The target was a polymer-forming cytoskeletal protein from unclassified Flavobacteriaceae, or possibly one domain of it.

Target sequence: MNNSEISGRYSHIESTTKFKGDIISDADFRIDGELDGNIKTKGKLIVGKSGKLNGTIECDAADIEGLVNGTLKVTNTLSLKSSSKIDGDIYIGKLIVEGGAKFNANCSMRSADRNALKNISKFAKPHEKTA

Starting nanobody, numbered sequentially along the chain: QVQLQESGGGSVQAGGSLRLSCVASGSDFFIFGMDWYRQAPGKQRELVAGITMLDRTEYGDFVKGRFTISRDNAKNTVYLQMDSLKPEDTAVYYCAADIALPGEDGELYWGHGTQVTVSS

Structure prediction before any mutation:
């Protein structure tokens, strides 16, 4: 399965474009140019091989082939392709890393217990949780 | 160390409204998502509402459009706007959050609860 492709509606920063600023979208998004800033989308983000992002990504899923310097906040799956380079922090549900991917990043995975709890309605004594 | 603190509970007449707040406080941390649960005497704890970092929401079946969850990421705060309150909504309401401390995976944290009482 080629997770680097977006089918259907999407927005695109072409390879010749440098954008400084913040992007908010409901659509899938592809970056082949440069983004200096933040992007939040409810869809999938692809950073292509020629793509470069300095800033923060917030999205549902991401395929990274290019360069990201900053923070990736991905609700579900982050896929790091063989050509990718990540420097910063990642917060994710699931991580897929191809051989050759380079990253210098702290990785935090979401808790599996949150969904498990929603499926289990049991009496429990209320208490504050500490790490 | 991270703590969750609920506020906004109290007593109201049926048909009234309340707005609950839950603030996550502490040093450097990241929130994957936040939820409201409730527990009435003699009943099981049940999900009221949940919200993710992309503002996707879900609600317990009993809510039927009466409650709205929202968040303010800048303040690490989640809100529960409760409208058209009914006596059966009387319960202790708990905030829960999936929080990652520096260098660690997410874990569930709980507030101490806030009482909501709806009189007929």
């Amino acid at each position: 399965m080629n997770n680097s492709e977006i089918s259907g509606r999407y927005s695109h920063i072409e390879s010749t474009t440098k954008f400084k600023g913040d992007i908010i979208s409901d659509a899938d998004f592809r970056i082949d140019g440069e983004l200096d800033g933040n992007i939040k989308t409810k869809g999938k983000l692809i950073v292509g091989k020629s793509g470069k992002l300095n800033g923060t990504i917030e999205c549902d899923a991401a395929d990274i082939e290019g360069l990201v310097n900053g923070t990736l906040k991905v609700t579900n799956t982050l896929s790091l392709k063989s050509s990718s380079k990540i420097d910063g922090d990642i917060y994710i549900g699931k991580l897929i890393v191809e051989g050759g991917a380079k990253f210098n990043a702290n990785c935090s995975m979401r808790s599996a217990d949150r969904n498990a709890l929603k499926n289990i309605s049991k009496f429990a004594k209320p208490h504050e949780k500490t790490a | 160390q991270v703590q969750l603190q609920e506020s906004g509970g109290g007593s109201v007449q049926a048909g009234g409204s309340l707005r609950l707040s839950c603030v996550a406080s502490g040093s450097d941390f990241f929130i994957f998502g936040m939820d409201w649960y409730r527990q009435a005497p003699g009943k099981q704890r049940e999900l009221v509402a949940g919200i993710t970092m992309l503002d996707r929401t879900e609600y317990g079946d009993f809510v039927k459009g009466r409650f709205t969850i929202s968040r303010d990421n800048a303040k690490n705060t989640v809100y529960l706007q409760m409208d058209s309150l009914k006596p059966e909504d009387t319960a202790v309401y708990y905030c829960a959050a999936d929080i990652a401390l520096p260098g660690e995976d997410g874990e569930l944290y709980w507030g101490h609860g806030t009482q909501v009482t709806v009189s007929s």

All structures and effects on binding were computed predictions, not measurements.

The first mutant was G33N+T52D+L54Q+E107G. In the binder's CDR2, Leu54 lay against target Lys40, Glu58, Cys59 and Asp60, while Thr52 had no steady partner. Gly33 in CDR1 grazed target Arg114, and Glu107 in CDR3 grazed target Ser111. For this variant, the interface was predicted to bind worse. Asn33 and Asp52 settled against target Arg114 and Thr75, but Gln54 kept only Cys59, and the binder's Asp35 lost its salt bridge to target Lys118. Those losses may have outweighed the gains, and the starting sequence remained the working design.

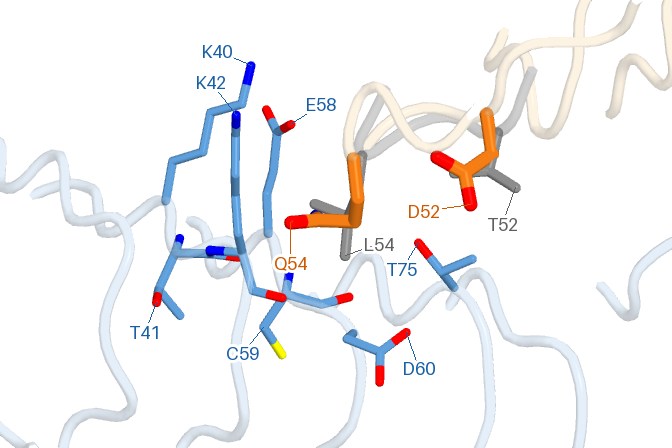
L54Q and T52D near target Glu58, Cys59 and Thr75, with old side chains gray, new ones orange and target residues blue. Only one of the repeated predictions is pictured each time, with dashes for its possible hydrogen bonds; the description keeps to bonds found in a majority of the models.

Next came D35N, in CDR1, where Asp35 formed salt bridges with Arg114 and Lys118 on a target helix. When it was applied, modelled binding weakened sharply. Asn35 merely brushed target Leu117, and the binder shifted. Since asparagine is nearly the same shape as aspartate, the missing negative charge was the likely cause.

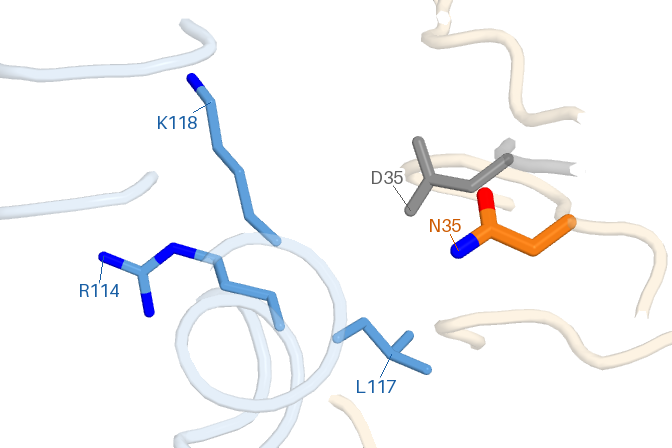
D35N beside target Arg114, Leu117 and Lys118.

L54Y+L101R put a ring in place of the leucine beside target Cys59, and a charge at CDR3's Leu101, which had no lasting contact. The pair rendered the binder far less potent in the prediction, leaving no reliable pose. Either the bulk or the charge could have been responsible.

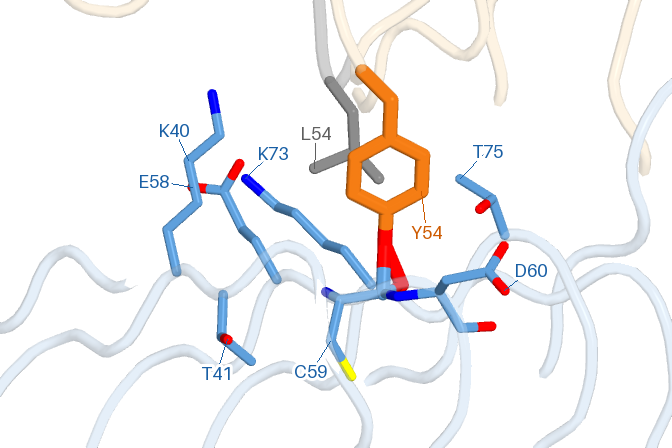
L54Y near target Lys40, Glu58, Cys59 and Asp60.

I51L+L54H+D98N+G106Q changed Leu54 again, along with three hydrogen-bonding residues. The backbone of Ile51 bonded to target Arg114, the side chain of Asp98 to the backbone of target Ser111, and Gly106 paired backbone to backbone with target Met109. Much weaker binding was computed, and the binder could not be placed with confidence. No single mutation could be blamed.

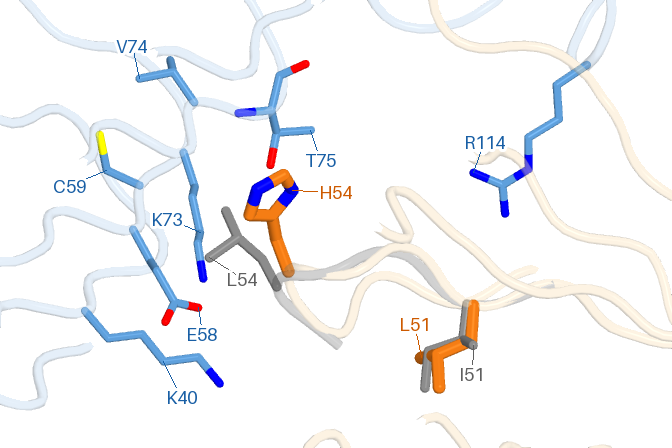
L54H and I51L, laid onto the earlier pose, near target Glu58, Cys59 and Arg114.

L101D changed only Leu101, the CDR3 residue without a steady partner. Once it was introduced, the predicted verdict was severe impairment, with no dependable pose. The contacts did not explain this. Both charges had now fared badly here, so perhaps the leucine helped shape the loop.

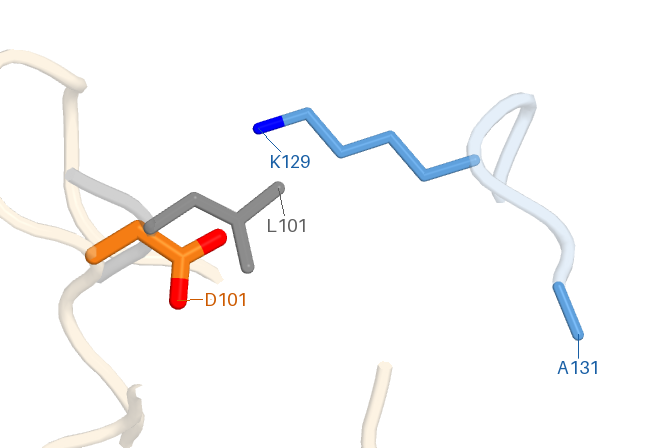
L101D with target Lys129 and Ala131.

In F32N+G33E+E107D+Y109R, the best-connected residue was CDR1's Phe32, which rested on target Tyr91, Ile92, Ser108, Met109 and Arg110. Gly33 and Glu107 made glancing contacts, and Tyr109 none that lasted. For this variant, predicted binding was far worse, and the docking became uncertain. Trading a broad ring for a small amide plausibly cost packing, though the other mutations may have contributed.

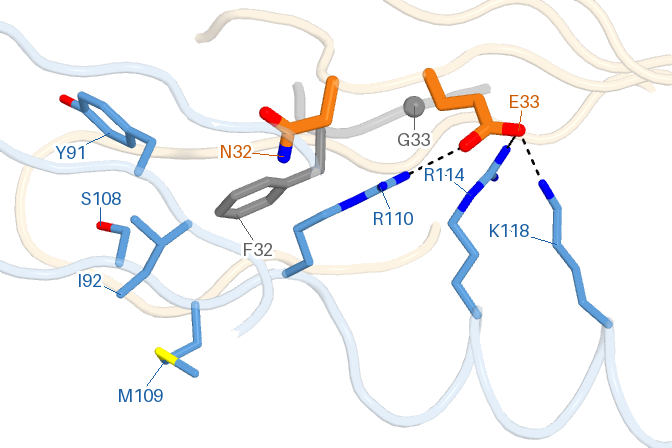
F32N and G33E near target Tyr91, Ile92, Arg110 and Arg114.

F30L+F32Y altered both CDR1 phenylalanines, which shared target Tyr91; Phe30 also leaned on target Lys73. With these applied, the interface was expected to weaken greatly, and no convincing complex emerged. Conservative as they looked, a lost ring or an added hydroxyl may have spoiled the fit against the target's strands.

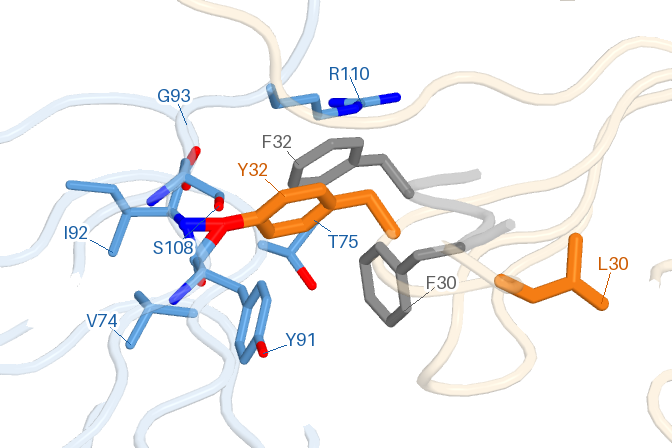
F32Y and F30L near target Tyr91, Ile92 and Arg110.

E104V+G106A changed CDR3 residues whose backbones hydrogen-bonded to target Ser108 and Met109, respectively. The pair made the binder more potent in the prediction and became the working design. Both bonds survived, and Ala106 added packing against target Arg110. Nearby, the binder's Ala100 met target Tyr91, and Leu101 and Asp98 gained hydrogen bonds to target Ser108 and Ser111. Valine favors extended backbones and alanine is less flexible than glycine, so together they may have steadied the loop along the target's strand.

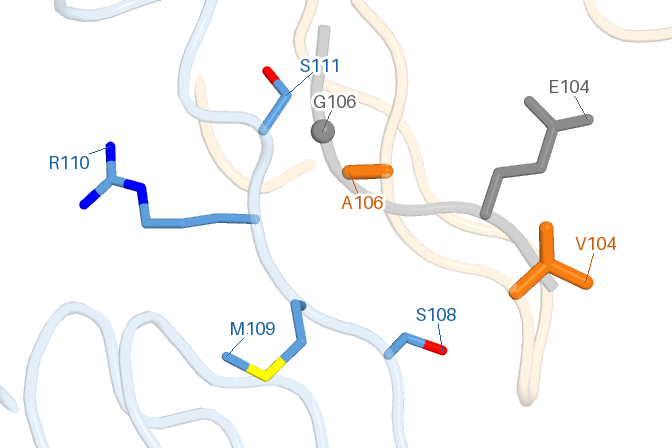
G106A and E104V along target Ser108, Met109 and Arg110.

R56K+D98Y followed. CDR2's Arg56 hydrogen-bonded to the backbone of target Lys42, while Asp98 bonded to target Ser111 and lay against Arg114. The computation gave much weaker binding and no trustworthy pose. Lysine offers fewer hydrogen-bonding options than arginine, and tyrosine put a bulky neutral ring where an acid had faced a basic surface; either might have mattered.

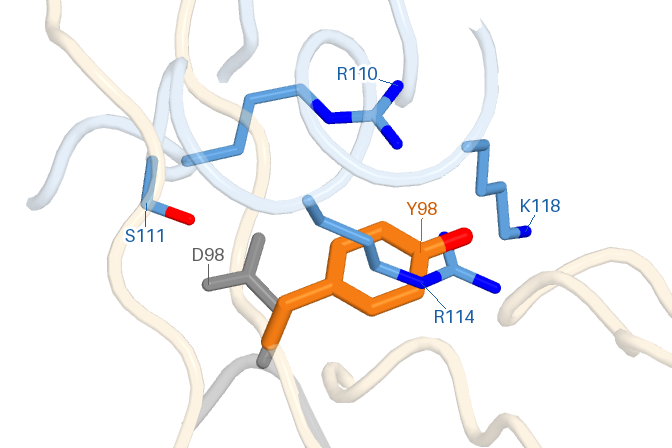
D98Y, laid onto the earlier pose, near target Arg110, Ser111 and Arg114.

M53F changed a CDR2 methionine nestled against target Glu58, Lys73, Val74 and Thr75. With it introduced, the predicted verdict was improvement, and it joined the working design. Phe53 kept the same partners, although neighboring Leu54 lost touch with target Thr75. A flat, rigid ring probably covered this patch better than a flexible chain.

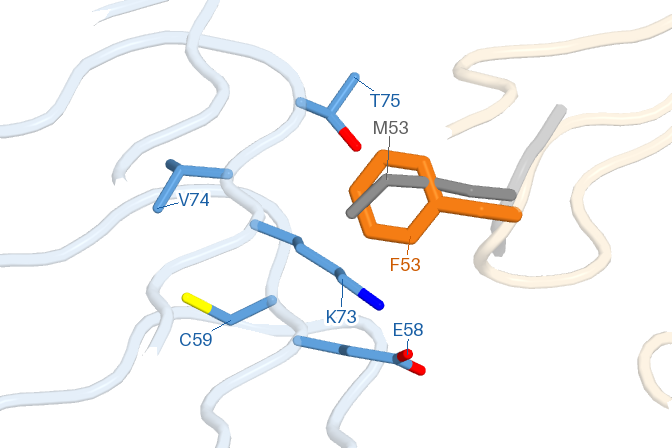
M53F against target Glu58, Lys73, Val74 and Thr75.

F30D+G33N+G50A+F53V replaced that ring and the one on target Lys73 and Tyr91. It also enlarged Gly33 and CDR2's Gly50, which both skimmed the target helix at Arg114. For this variant, the modelled interface bound far worse, and its arrangement was unresolved. Losing both aromatic surfaces was a plausible cause, as was crowding at the helix.

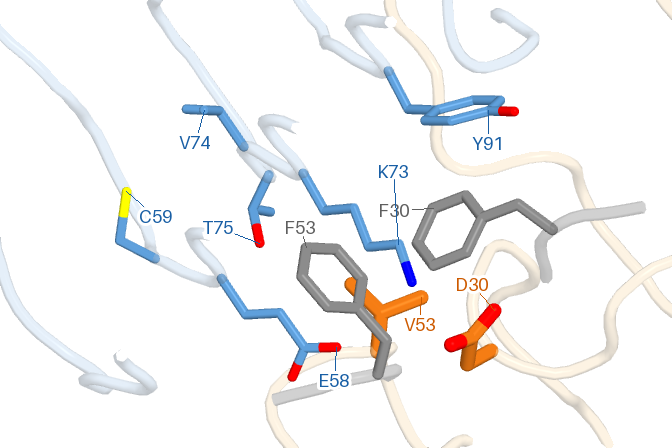
F53V and F30D, laid onto the earlier pose, near target Lys73, Val74 and Tyr91.

I51Q+D55N+R56K+P102L involved the binder's hydrogen bonds from Ile51 to target Arg114 and from Arg56 to target Lys42, plus Asp55's salt bridge to target Lys40. CDR3's Pro102 only brushed target Tyr91, Asn106 and Ser108. When these were applied, predicted binding fell steeply, without a credible pose. Disturbing several polar links in CDR2 at once may have been too much.

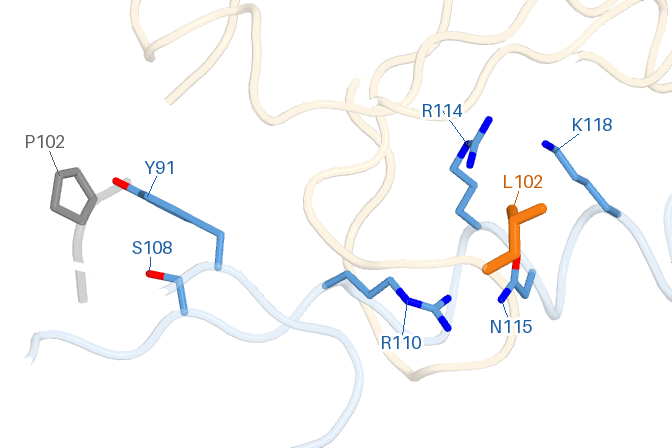
P102L, laid onto the earlier pose, with target Tyr91, Ser108 and Arg110.

G33A+D98E+P102R+E107K changed Asp98, still bonded to target Ser111, and three lightly engaged residues: Gly33 by target Arg114, Pro102 by Asn106 and Glu107 by Ser111. The set rendered the binder more potent, as modelled, and became the working design. The longer Glu98 reached target Arg110 for a salt bridge while keeping the bond to Ser111's backbone. Ala33 packed against target Arg114, Arg102 met target Asp89 and Asn106, and Lys107 stayed peripheral. The binder's Glu58 also gained a salt bridge to target Arg114. These additions apparently outweighed Asp35 losing its bridge to target Lys118 and Phe32 losing target Ile92 and Met109, though no mutation could be credited alone.

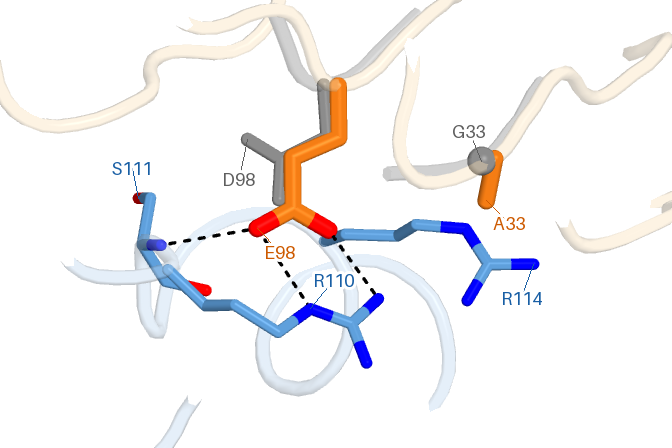
D98E and G33A beside target Arg110, Ser111 and Arg114.

L54Y+V104K returned to Leu54, still against target Lys40 and Glu58 through Asp60, and to Val104, whose backbone bonded to target Ser108. Far weaker binding was computed. Lys104 kept its bond, and Tyr54 even hydrogen-bonded to the backbones of target Glu58 and Cys59. But the binder's Phe53 came away from target Lys73 and Val74, and Asp55 lost its bridge to target Lys40. The tyrosine seemed to gain contacts at its neighbors' expense, although the lysine could also have hurt.

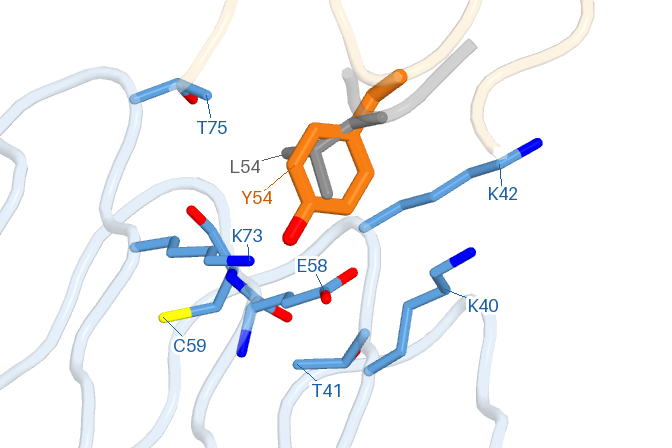
L54Y among target Lys40, Lys42, Glu58 and Cys59.

F30G+D35E+E58S+D105E changed Phe30, on target Lys73 and Tyr91, and three binder acids. Asp35 bridged to target Arg114, Glu58 to both Arg114 and Lys118, and Asp105 bonded to the backbone of target Met109. With these introduced, the predicted verdict was heavy impairment. The binder shifted, Gly30 scarcely reached its partners, Glu35 and Ser58 held none steadily, and Glu105 rested on target Ser111 instead. Framework Tyr37 and Leu47 also left the target helix. Keeping the charge at 35 and 105 did not preserve their bonds in this combination, suggesting that reach mattered too.

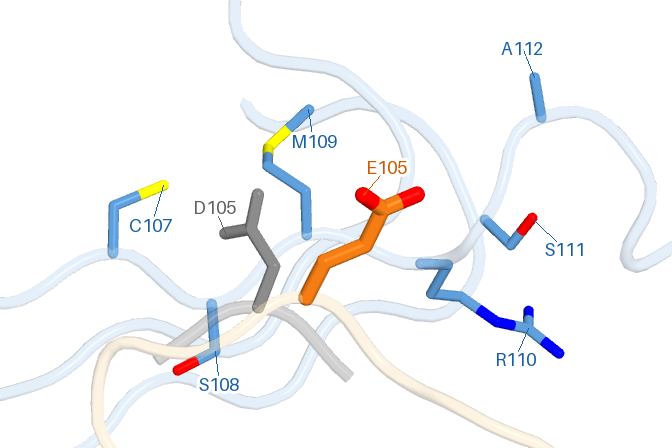
D105E near target Met109, Arg110 and Ser111.

A33L+E98D+V104E+A106G enlarged the alanine on target Arg114 and restored three original CDR3 residues. Glu98 and Ala106 had been touching target Arg110, while the backbones of Val104 and Ala106 bonded to target Ser108 and Met109. For this variant, the interface was predicted to bind far worse. The pose moved, Leu33 found no stable partner, and the salt bridge at 98 and both backbone bonds disappeared. Since the starting design had made those backbone bonds with Glu104 and Gly106, an oversized Leu33 may have helped push the binder out of place.

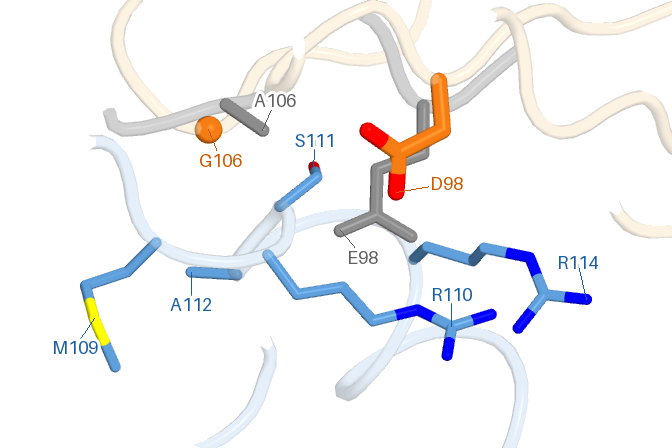
E98D and A106G near target Met109, Arg110 and Ser111.

The best design overall therefore carried G33A+M53F+D98E+P102R+E104V+G106A+E107K. It had a confidently modelled interface and was predicted to bind far better than the starting nanobody.

Final sequence: QVQLQESGGGSVQAGGSLRLSCVASGSDFFIFAMDWYRQAPGKQRELVAGITFLDRTEYGDFVKGRFTISRDNAKNTVYLQMDSLKPEDTAVYYCAAEIALRGVDAKLYWGHGTQVTVSS

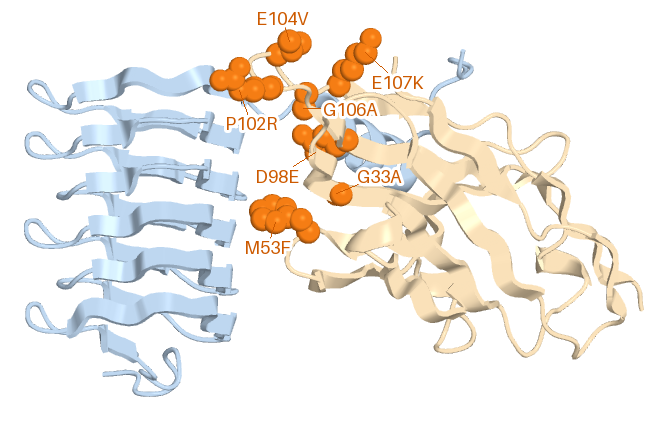
The whole final complex, with the target pale blue, the binder pale orange and side chains that differ from the start as orange spheres.

For the target's basic helix, the predictions favored binder acids: Asp35 facing Arg114, and Glu58 facing Arg114 and Lys118. A small alanine suited binder position 33, while framework Tyr37, Leu47 and Trp110 covered target Leu117 and Lys118. On the target's strands, they favored phenylalanines at binder positions 30 and 32 around Tyr91, and at 53 over Lys73 to Thr75. Beside these, the binder's Leu54 fitted against target Cys59, with Asp55 and Arg56 holding target Lys40 and Lys42.

In CDR3, they favored backbone hydrogen bonds to target Ser108 and Met109, with Val104 and Ala106 flanking Asp105, a glutamate at 98 long enough to reach target Arg110, and Arg102 near target Asp89. The clearest things to avoid were neutralizing the binder's Asp35 and putting an acid at 101. Replacing the phenylalanines or Leu54, or going beyond alanine at 33, also fared poorly, though only ever alongside other mutations.